# Interface mutations in a minibinder against the molybdopterin synthase sulfur carrier subunit

The binder covered a surface of the bacterial molybdopterin synthase sulfur carrier subunit formed by several strands, the adjoining helices and loops, and the C-terminal tail. This surface mixes aliphatic and aromatic side chains with polar and charged ones. The 65-residue minibinder met it with an N-terminal loop and two helices.

Target sequence: MTRVAFLIPAALRPLAEGRSRLHVDVPRGSPSLGEALDALWALYPGIRDRVLTEQGEVRPHVNVFVGTESSRWSGGLATPVPEGAEISILPAVSGG

Starting binder sequence: VSPDFEPTMDELLLLGRKELADFLRRIAAAGGEDRERLIRERERFIEDFLREAARLERAAREAAQ

This is the structural model for those sequences.
């Protein structure tokens, strides 16, 4: 089990019971970001489509950070997630 | 159809801190043309960040009128 915290932006909080911070136990000892997010969707399924495309990739207008490491440059969904990590889901500033 | 994913000012500031920390790490590890490209990308991000911050500040002022 790896315990993580998800920071949820205001736009998505209605899909997360109005909460800004969600503590989730990932059923893996050394999860990837994708595995951690799968645990999040299992609890709050409405969030998935706002973060991922239909192809299962992070949307271009969404940034997912593990701590201060942007998943975009750290291996995408393969980014390693340590015990006690803080995973931030944030909108992007450059929309195109 | 894209959902509204408008940041709050606090979220924009948090994004700015995280992105700049990530740029610092990546620039420090890069060399040559890769480093120069990353510096230009950081400059572009800063420009976009300041534009978005000004837009959010203006919208907040107008809503308070």
């Amino acid at each position: 089990m790896t315990r993580v915290a998800f920071l949820i932006p205001a736009a998505l909080r209605p899909l997360a019971e109005g909460r800004s911070r969600l503590h989730v136990d990932v059923p893996r000892g050394s999860p990837s970001l994708g595995e951690a997010l799968d645990a999040l969707w299992a609890l709050y399924p409405g969030i998935r489509d706002r973060v991922l495309t239909e192809q299962g990739e992070v949307r271009p207008h969404v940034n997912v950070f593990v701590g201060t490491e942007s998943s975009r440059w750290s291996g995408g969904l393969a980014t390693p997630v340590p015990e006690g990590a803080e995973i931030s889901i944030l909108p992007a500033v450059s929309g195109g | 159809v894209s959902p509204d994913f408008e940041p709050t000012m606090d979220e924009l500031l948090l994004l700015g801190r995280k992105e700049l920390a990530d740029f610092l790490r990546r620039i420090a590890a890069a060399g040559g043309e890769d480093r120069e490209r990353l510096i230009r990308e950081r400059e572009r991000f800063i420009e976009d960040f300041l534009r978005e911050a000004a837009r959010l500040e203006r919208a907040a002022r107008e809503a308070a009128q």

All structures and changes in binding described here came from computation, not from experiment. In each round, a variant of the running best was compared with that design. Mutations always refer to the binder.

## 1. E11V

Binder Glu11, in helix 1, lay against target Pro9 and Leu90 and hydrogen-bonded to the backbone of target Ala10. With E11V, predicted binding went down sharply. The variant could not be placed reliably on the target. Valine's side chain cannot form hydrogen bonds, so the mutation probably removed a polar anchor.

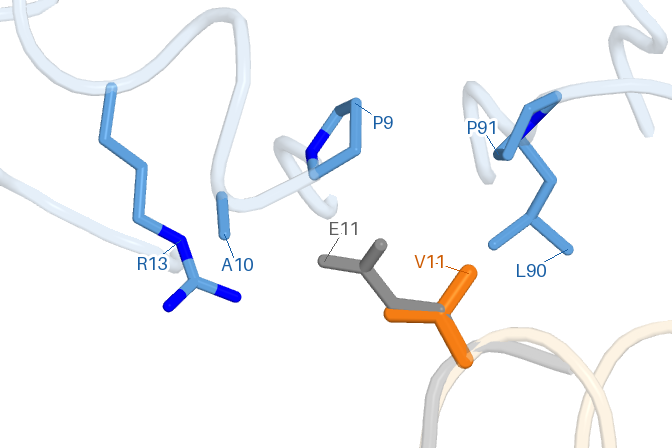
E11V overlaid on the earlier design's pose, with the old side chain gray, the new one orange, and target Pro9, Ala10, Arg13 and Leu90 blue. The close-ups each come from a single predicted structure, whose polar contacts are dashed; the text counts only contacts that most of the models share.

## 2. F5L+E11I+L14A

Phe5, in the binder's loop, contacted target Pro9, Ala11, Leu12, Val62, Leu90 and Pro91. Binder Glu11 bonded to the target Ala10 backbone, and binder Leu14 touched target Leu90. The variant's computed affinity decreased greatly relative to the running best. No dependable pose emerged. Smaller nonpolar side chains and the missing hydrogen bond may both have contributed, but their effects were not separable.

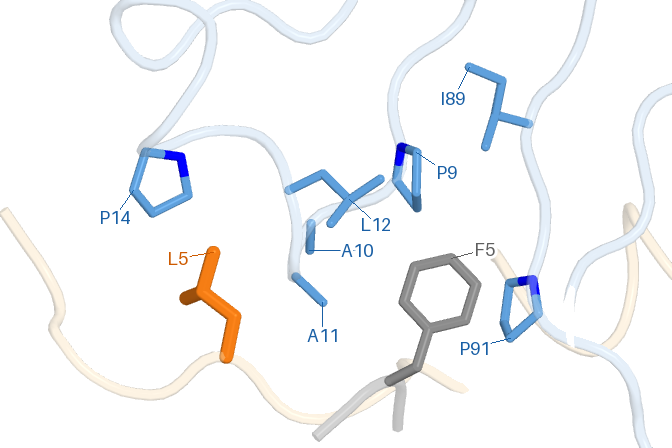
F5L overlaid on the earlier pose, with target Pro9, Ala11, Leu12 and Pro91.

## 3. L14E

Binder Leu14, in helix 1, rested on Leu90 in a target strand. L14E was expected to weaken binding severely. The variant's placement was uncertain, but a carboxylate beside leucine would probably give up water without gaining a polar partner.

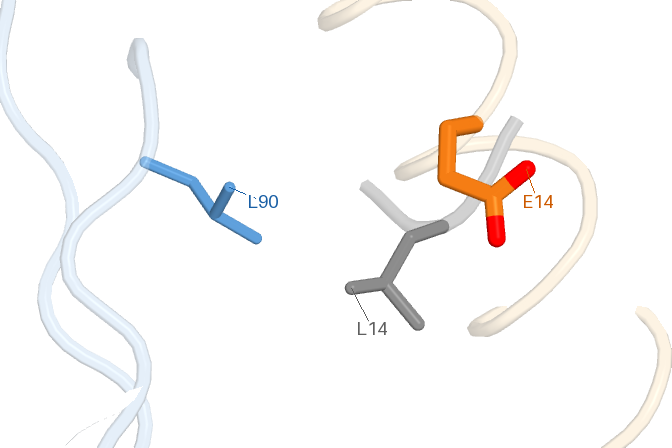
L14E beside target Leu90.

## 4. K18Q

Lys18, in binder helix 1, lay along target Phe65 and Ser88 and hydrogen-bonded to the backbone of target Gly67. With K18Q, predicted binding went down. New contacts could not be assigned with confidence. Glutamine can donate a hydrogen bond, but it is shorter than lysine and uncharged, and may have engaged that backbone less well.

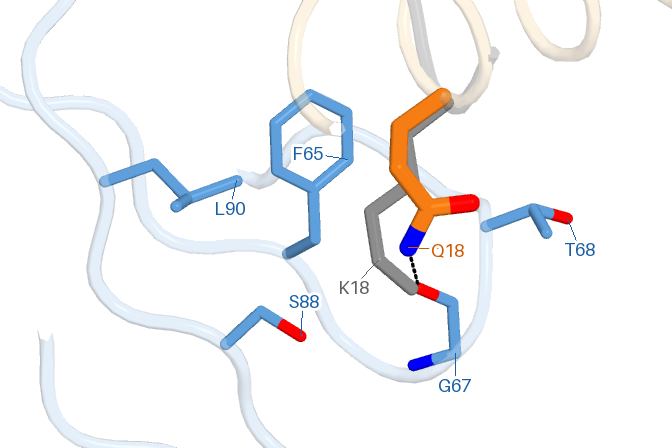
K18Q with target Phe65, Gly67, Thr68 and Ser88.

## 5. F5W+R26M+F45I

Binder Phe5 occupied the nonpolar patch around target Leu12 and Val62. Binder Arg26, in helix 1, leaned on target Trp73, and binder Phe45, in helix 2, met target Val93. The variant's modelled affinity decreased relative to the running best. Its pose was unresolved. Tryptophan may have been too bulky for the patch, although either accompanying mutation could have been responsible.

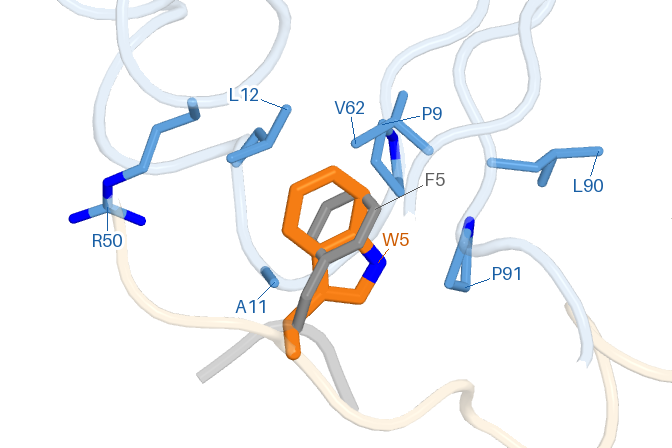
F5W with target Pro9, Leu12, Arg50, Val62 and Pro91.

## 6. F5K

This round changed only binder Phe5, whose ring sat among target Pro9, Leu12, Val62 and Pro91. F5K was expected to weaken binding greatly. No reliable complex was obtained. The likely cause was the cost of burying a charged amine among nonpolar groups, together with the loss of the ring's packing.

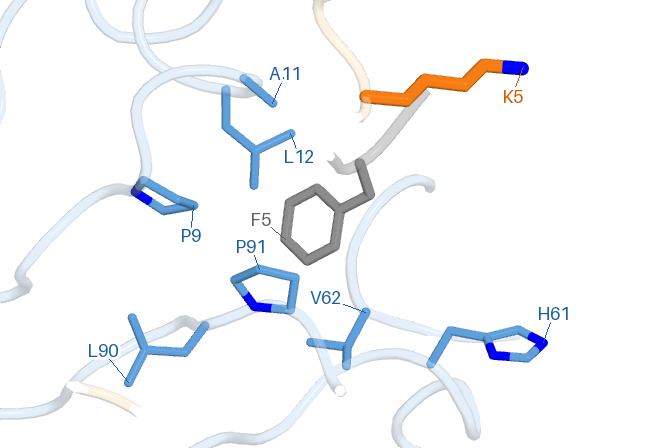
F5K overlaid on the earlier pose, with target Pro9, Leu12, Val62 and Pro91.

## 7. L15E

Binder Leu15, in helix 1, contacted Asn63, Phe65 and Leu90 on the target's strands and Ala92 and Val93 in its tail. With L15E, predicted binding fell steeply. The binder had no well-defined position on the target. Leucine appeared to fill a central, largely hydrophobic site where a charge would be poorly solvated.

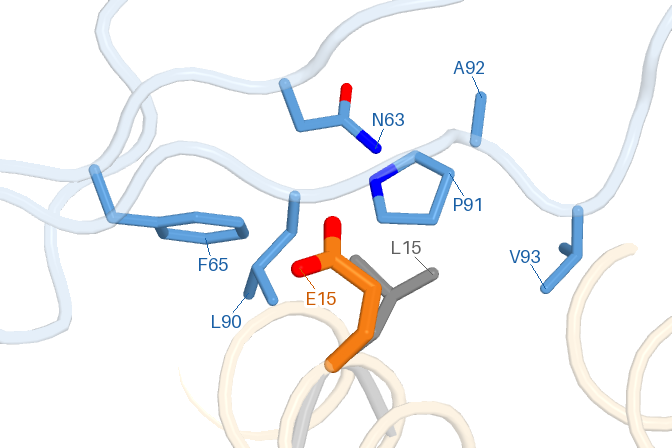
L15E overlaid on the earlier pose, with target Asn63, Phe65, Leu90, Ala92 and Val93.

## 8. E11Q+L15K+R26E

Binder Glu11 bonded to the target Ala10 backbone, binder Leu15 sat against target Phe65 and Leu90, and binder Arg26 touched target Trp73. The variant's computed affinity dropped far below that of the running best. Its contacts could not be established. The result was consistent with position 15 rejecting charge of either sign, although L15K was not tested alone.

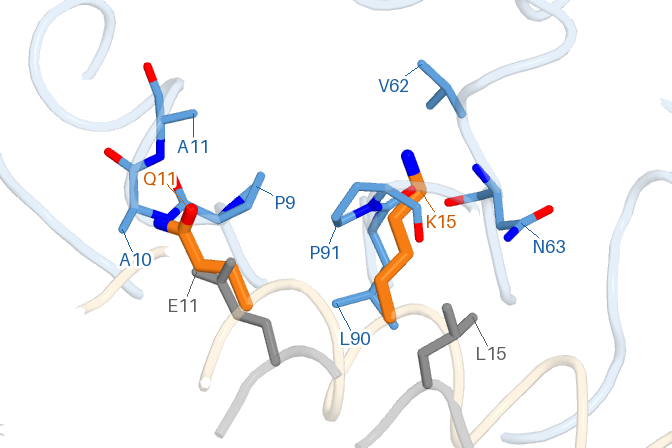
L15K and E11Q overlaid on the earlier pose, with target Pro9, Ala10, Asn63 and Leu90.

## 9. K18V

Binder Lys18 reached past target Phe65 and Ser88 to the Gly67 backbone. K18V was expected to weaken binding. Valine kept the contact with target Phe65 and added Thr68, but lost Ser88 and the hydrogen bond to Gly67. Together with K18Q, this suggested that the site favored a long side chain ending in a positive charge.

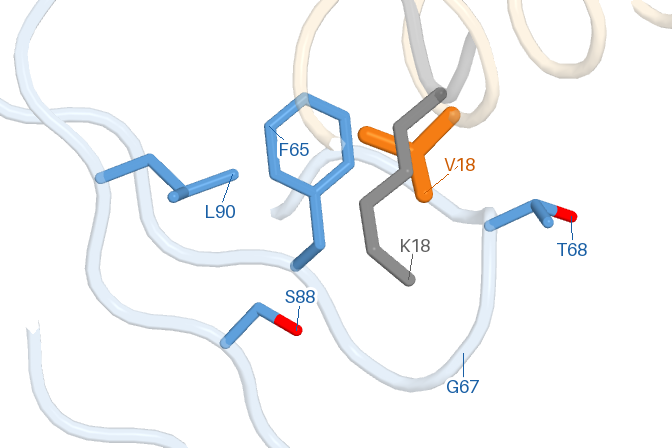
K18V with target Phe65, Gly67, Thr68 and Ser88.

## 10. D22N

Binder Asp22, in helix 1, only grazed target Thr68, Glu69, Ser70 and Trp73. With D22N, predicted binding stayed about the same, and the mutation was not kept. Asparagine hydrogen-bonded to the target Thr68 backbone, while binder Arg25 gained packing against target Thr68 and a salt bridge with Glu69. These additions brought no clear benefit, perhaps because polar contacts at an interface's edge compete with water.

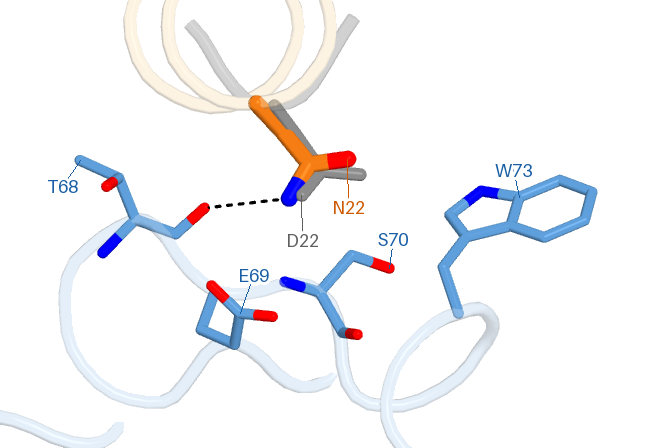
D22N with target Thr68, Glu69, Ser70 and Trp73.

## 11. E11F

An aromatic ring replaced binder Glu11, which had touched target Pro9 and Leu90 and bonded to the Ala10 backbone. The variant's predicted affinity decreased relative to the running best. No trustworthy pose was found. As with valine, nonpolar surface apparently could not replace the carboxylate, though the loss was smaller here.

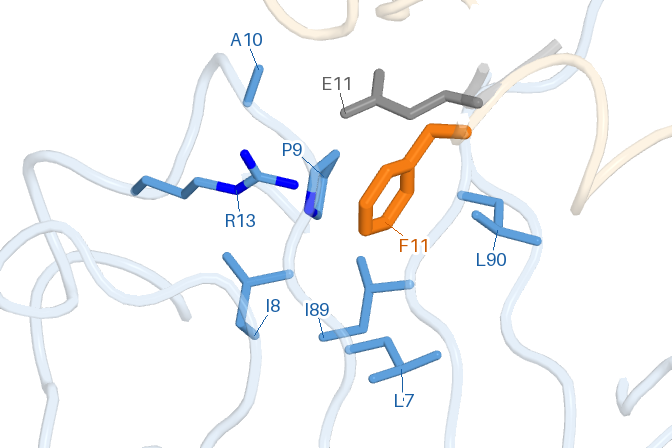
E11F with target Leu7, Pro9, Ala10, Arg13 and Leu90.

## 12. F45M

Binder Phe45 rested against Val93 in the target's tail. F45M was expected to leave binding roughly as it was, and was not carried forward. Methionine made no persistent target contact. Binder Pro3 and Glu52 gained contacts with target Arg59 and Val93, respectively, while binder Leu15 and Glu19 lost theirs with target Ala92 and Phe65. Either these shifts balanced out or the ring had contributed little.

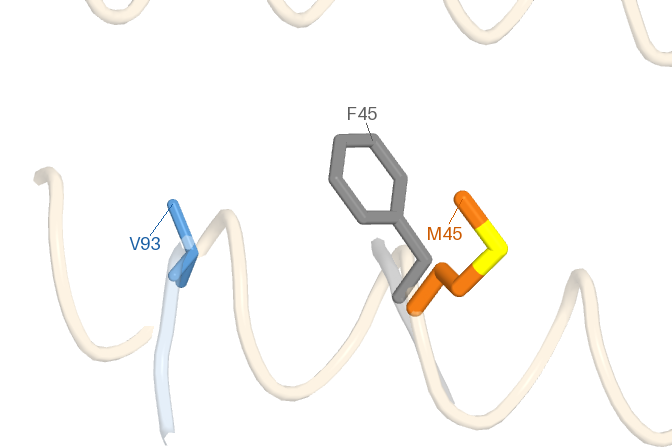
F45M with target Val93.

## 13. L14H+A21L+F49I

In helix 1, binder Leu14 touched target Leu90 and binder Ala21 touched target Thr68. In helix 2, binder Phe49 only brushed target Val93. With L14H+A21L+F49I, predicted binding went down. The complex was too uncertain for contacts to be read. A more polar residue at position 14 may have been unfavorable, as in round 3, but the other mutations could also have mattered.

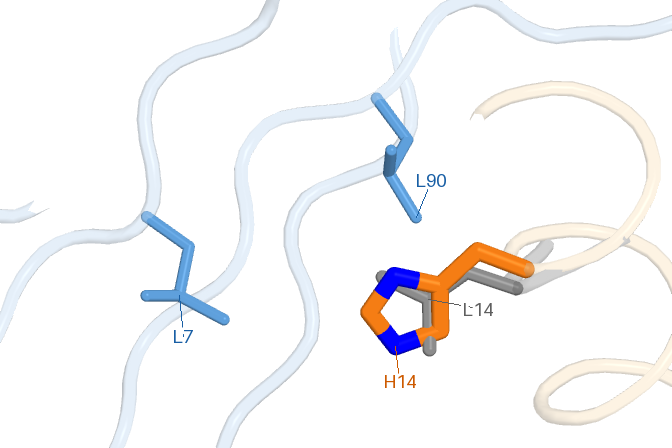
L14H with target Leu7 and Leu90.

## 14. E11D

The running best was still the starting design, in which binder Glu11 contacted target Pro9, Leu90 and the Ala10 backbone. With E11D, computed affinity increased greatly, and the variant became the running best.

Aspartate retained the target Pro9 contact and the Ala10 hydrogen bond, gave up Leu90, and formed a salt bridge with target Arg13. Elsewhere, binder Lys18 gained a salt bridge with target Glu86, binder Asp48 reached target Val93, and binder Phe5 lost target Ala11. Shortening the side chain by one methylene probably positioned the carboxylate to engage both the backbone and the arginine.

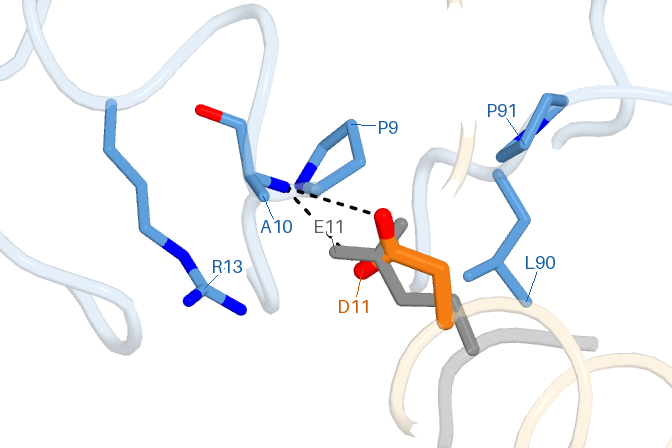
E11D with target Pro9, Ala10, Arg13 and Leu90.

## 15. S2P

Ser2, in the binder's N-terminal loop, made only glancing contact with target His61. S2P was expected to improve binding, and it joined E11D in the running best. Proline settled against target His61, binder Asp4 gained a salt bridge with target Arg50, and binder Asp48 contacted target Ser94. Proline restricts backbone rotation, so it may have steadied the loop as well as adding packing surface.

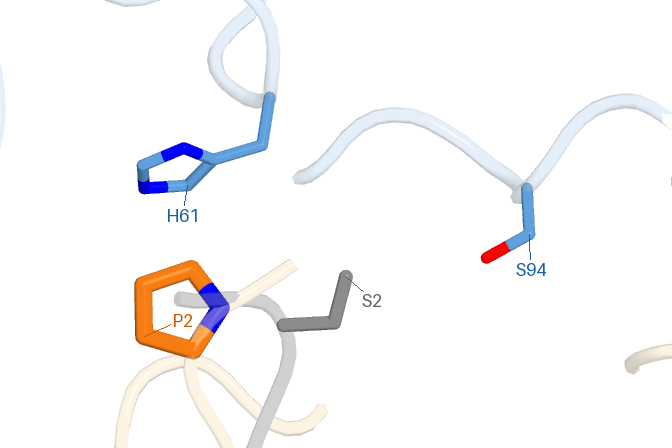
S2P with target His61 and Ser94.

## 16. L24G

Binder Leu24, in helix 1, had no lasting contact with the target. With L24G, predicted binding was essentially unchanged, and the mutation was not retained. Glycine made no lasting contact either. Although glycine tends to destabilize helices, it was apparently tolerated at this position outside the interface.

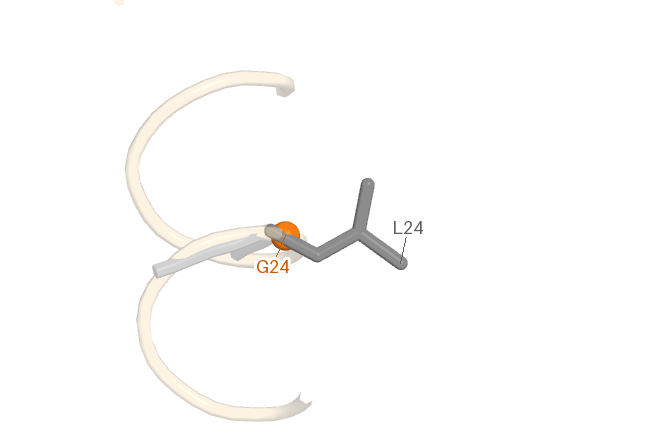
L24G, with no target residue close enough to be drawn.

## 17. D11S+R25P+D48A

Binder Asp11 touched target Pro9 and Pro91, bonded to the Ala10 backbone and paired with Arg13. Binder Arg25 hydrogen-bonded to target Thr68 and lay against Glu69, while binder Asp48 met target Val93, Ser94 and Gly95. The variant's modelled affinity decreased greatly relative to the running best. It could not be positioned reliably. Serine cannot form the salt bridge, proline could distort helix 1, and alanine offers the target's tail less surface, so any of these may have contributed.

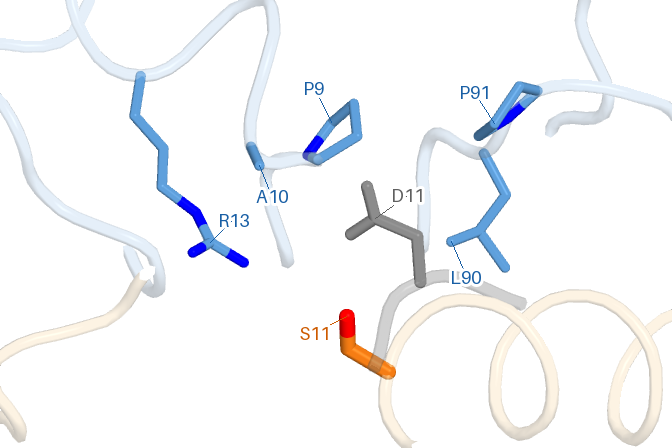
D11S overlaid on the earlier pose, with target Pro9, Ala10, Arg13 and Pro91.

## 18. F5M+E19M+E41Q

In the running best, binder Phe5 contacted target Pro9, Leu12, His61, Val62, Leu90 and Pro91. Binder Glu19, in helix 1, hydrogen-bonded to target Asn63 and touched Phe65, whereas binder Glu41, in helix 2, had no stable target contact. F5M+E19M+E41Q was expected to improve binding, and all three mutations were kept.

Binder Met5 retained target Leu12, Val62 and Pro91. Binder Met19 gave up the hydrogen bond and lay against target Phe65 and Trp73, the latter of which binder Gln41 only skimmed. A backbone hydrogen bond from binder Asp4 to target Arg50 was lost, as was the bond from binder Asp22 to the target Ser70 backbone. Flexible, nonpolar methionine may have suited the aromatic rings better than glutamate, but no variant isolated the source of the gain.

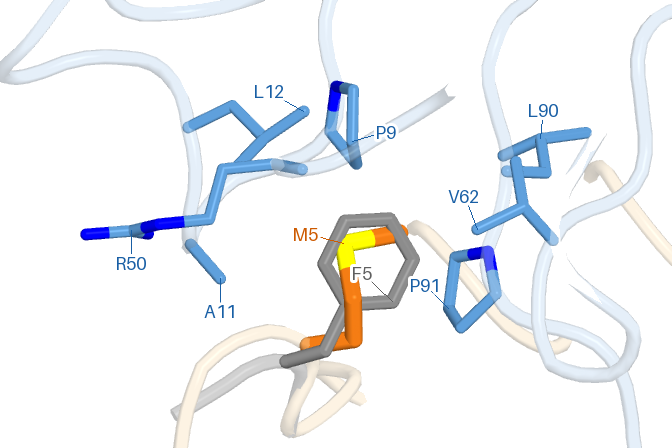
F5M with target Pro9, Leu12, Val62, Leu90 and Pro91.

## Final design and interface requirements

The best design overall carried S2P+F5M+E11D+E19M+E41Q. Its predicted binding was far better than that of the starting design, and its interface was modelled with confidence.

Final binder sequence: VPPDMEPTMDDLLLLGRKMLADFLRRIAAAGGEDRERLIRQRERFIEDFLREAARLERAAREAAQ

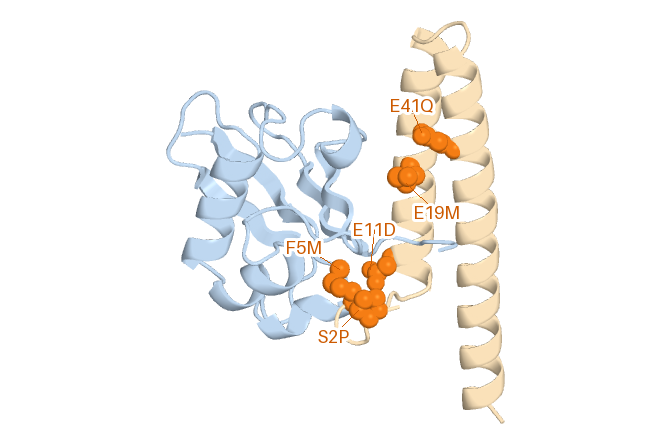
The whole final complex, with the target pale blue, the binder pale orange, and side chains that differ from the start as orange spheres.

The predictions favored a nonpolar center on binder helix 1, with Leu14 against target Leu90 and Leu15 spanning target Phe65, Leu90 and Val93. Polar anchors flanked it. The preferred residue at binder position 11 was a short acid, aspartate, facing target Arg13 and the Ala10 backbone. At position 18 it was a long base, lysine, reaching target Glu86 and the Gly67 backbone.

In the binder's loop, the predictions favored proline at position 2 beside target His61, and a hydrophobic side chain such as phenylalanine or methionine at position 5 against target Leu12, Val62 and Pro91. The binder methionines at positions 5 and 19 were supported only as part of a combination. The single mutations tried at binder positions 22, 24 and 45 made little predicted difference. The changes to avoid, according to the predictions, were introducing charge at binder positions 5, 14 or 15, removing the carboxylate at 11, and placing a shorter, neutral side chain at 18.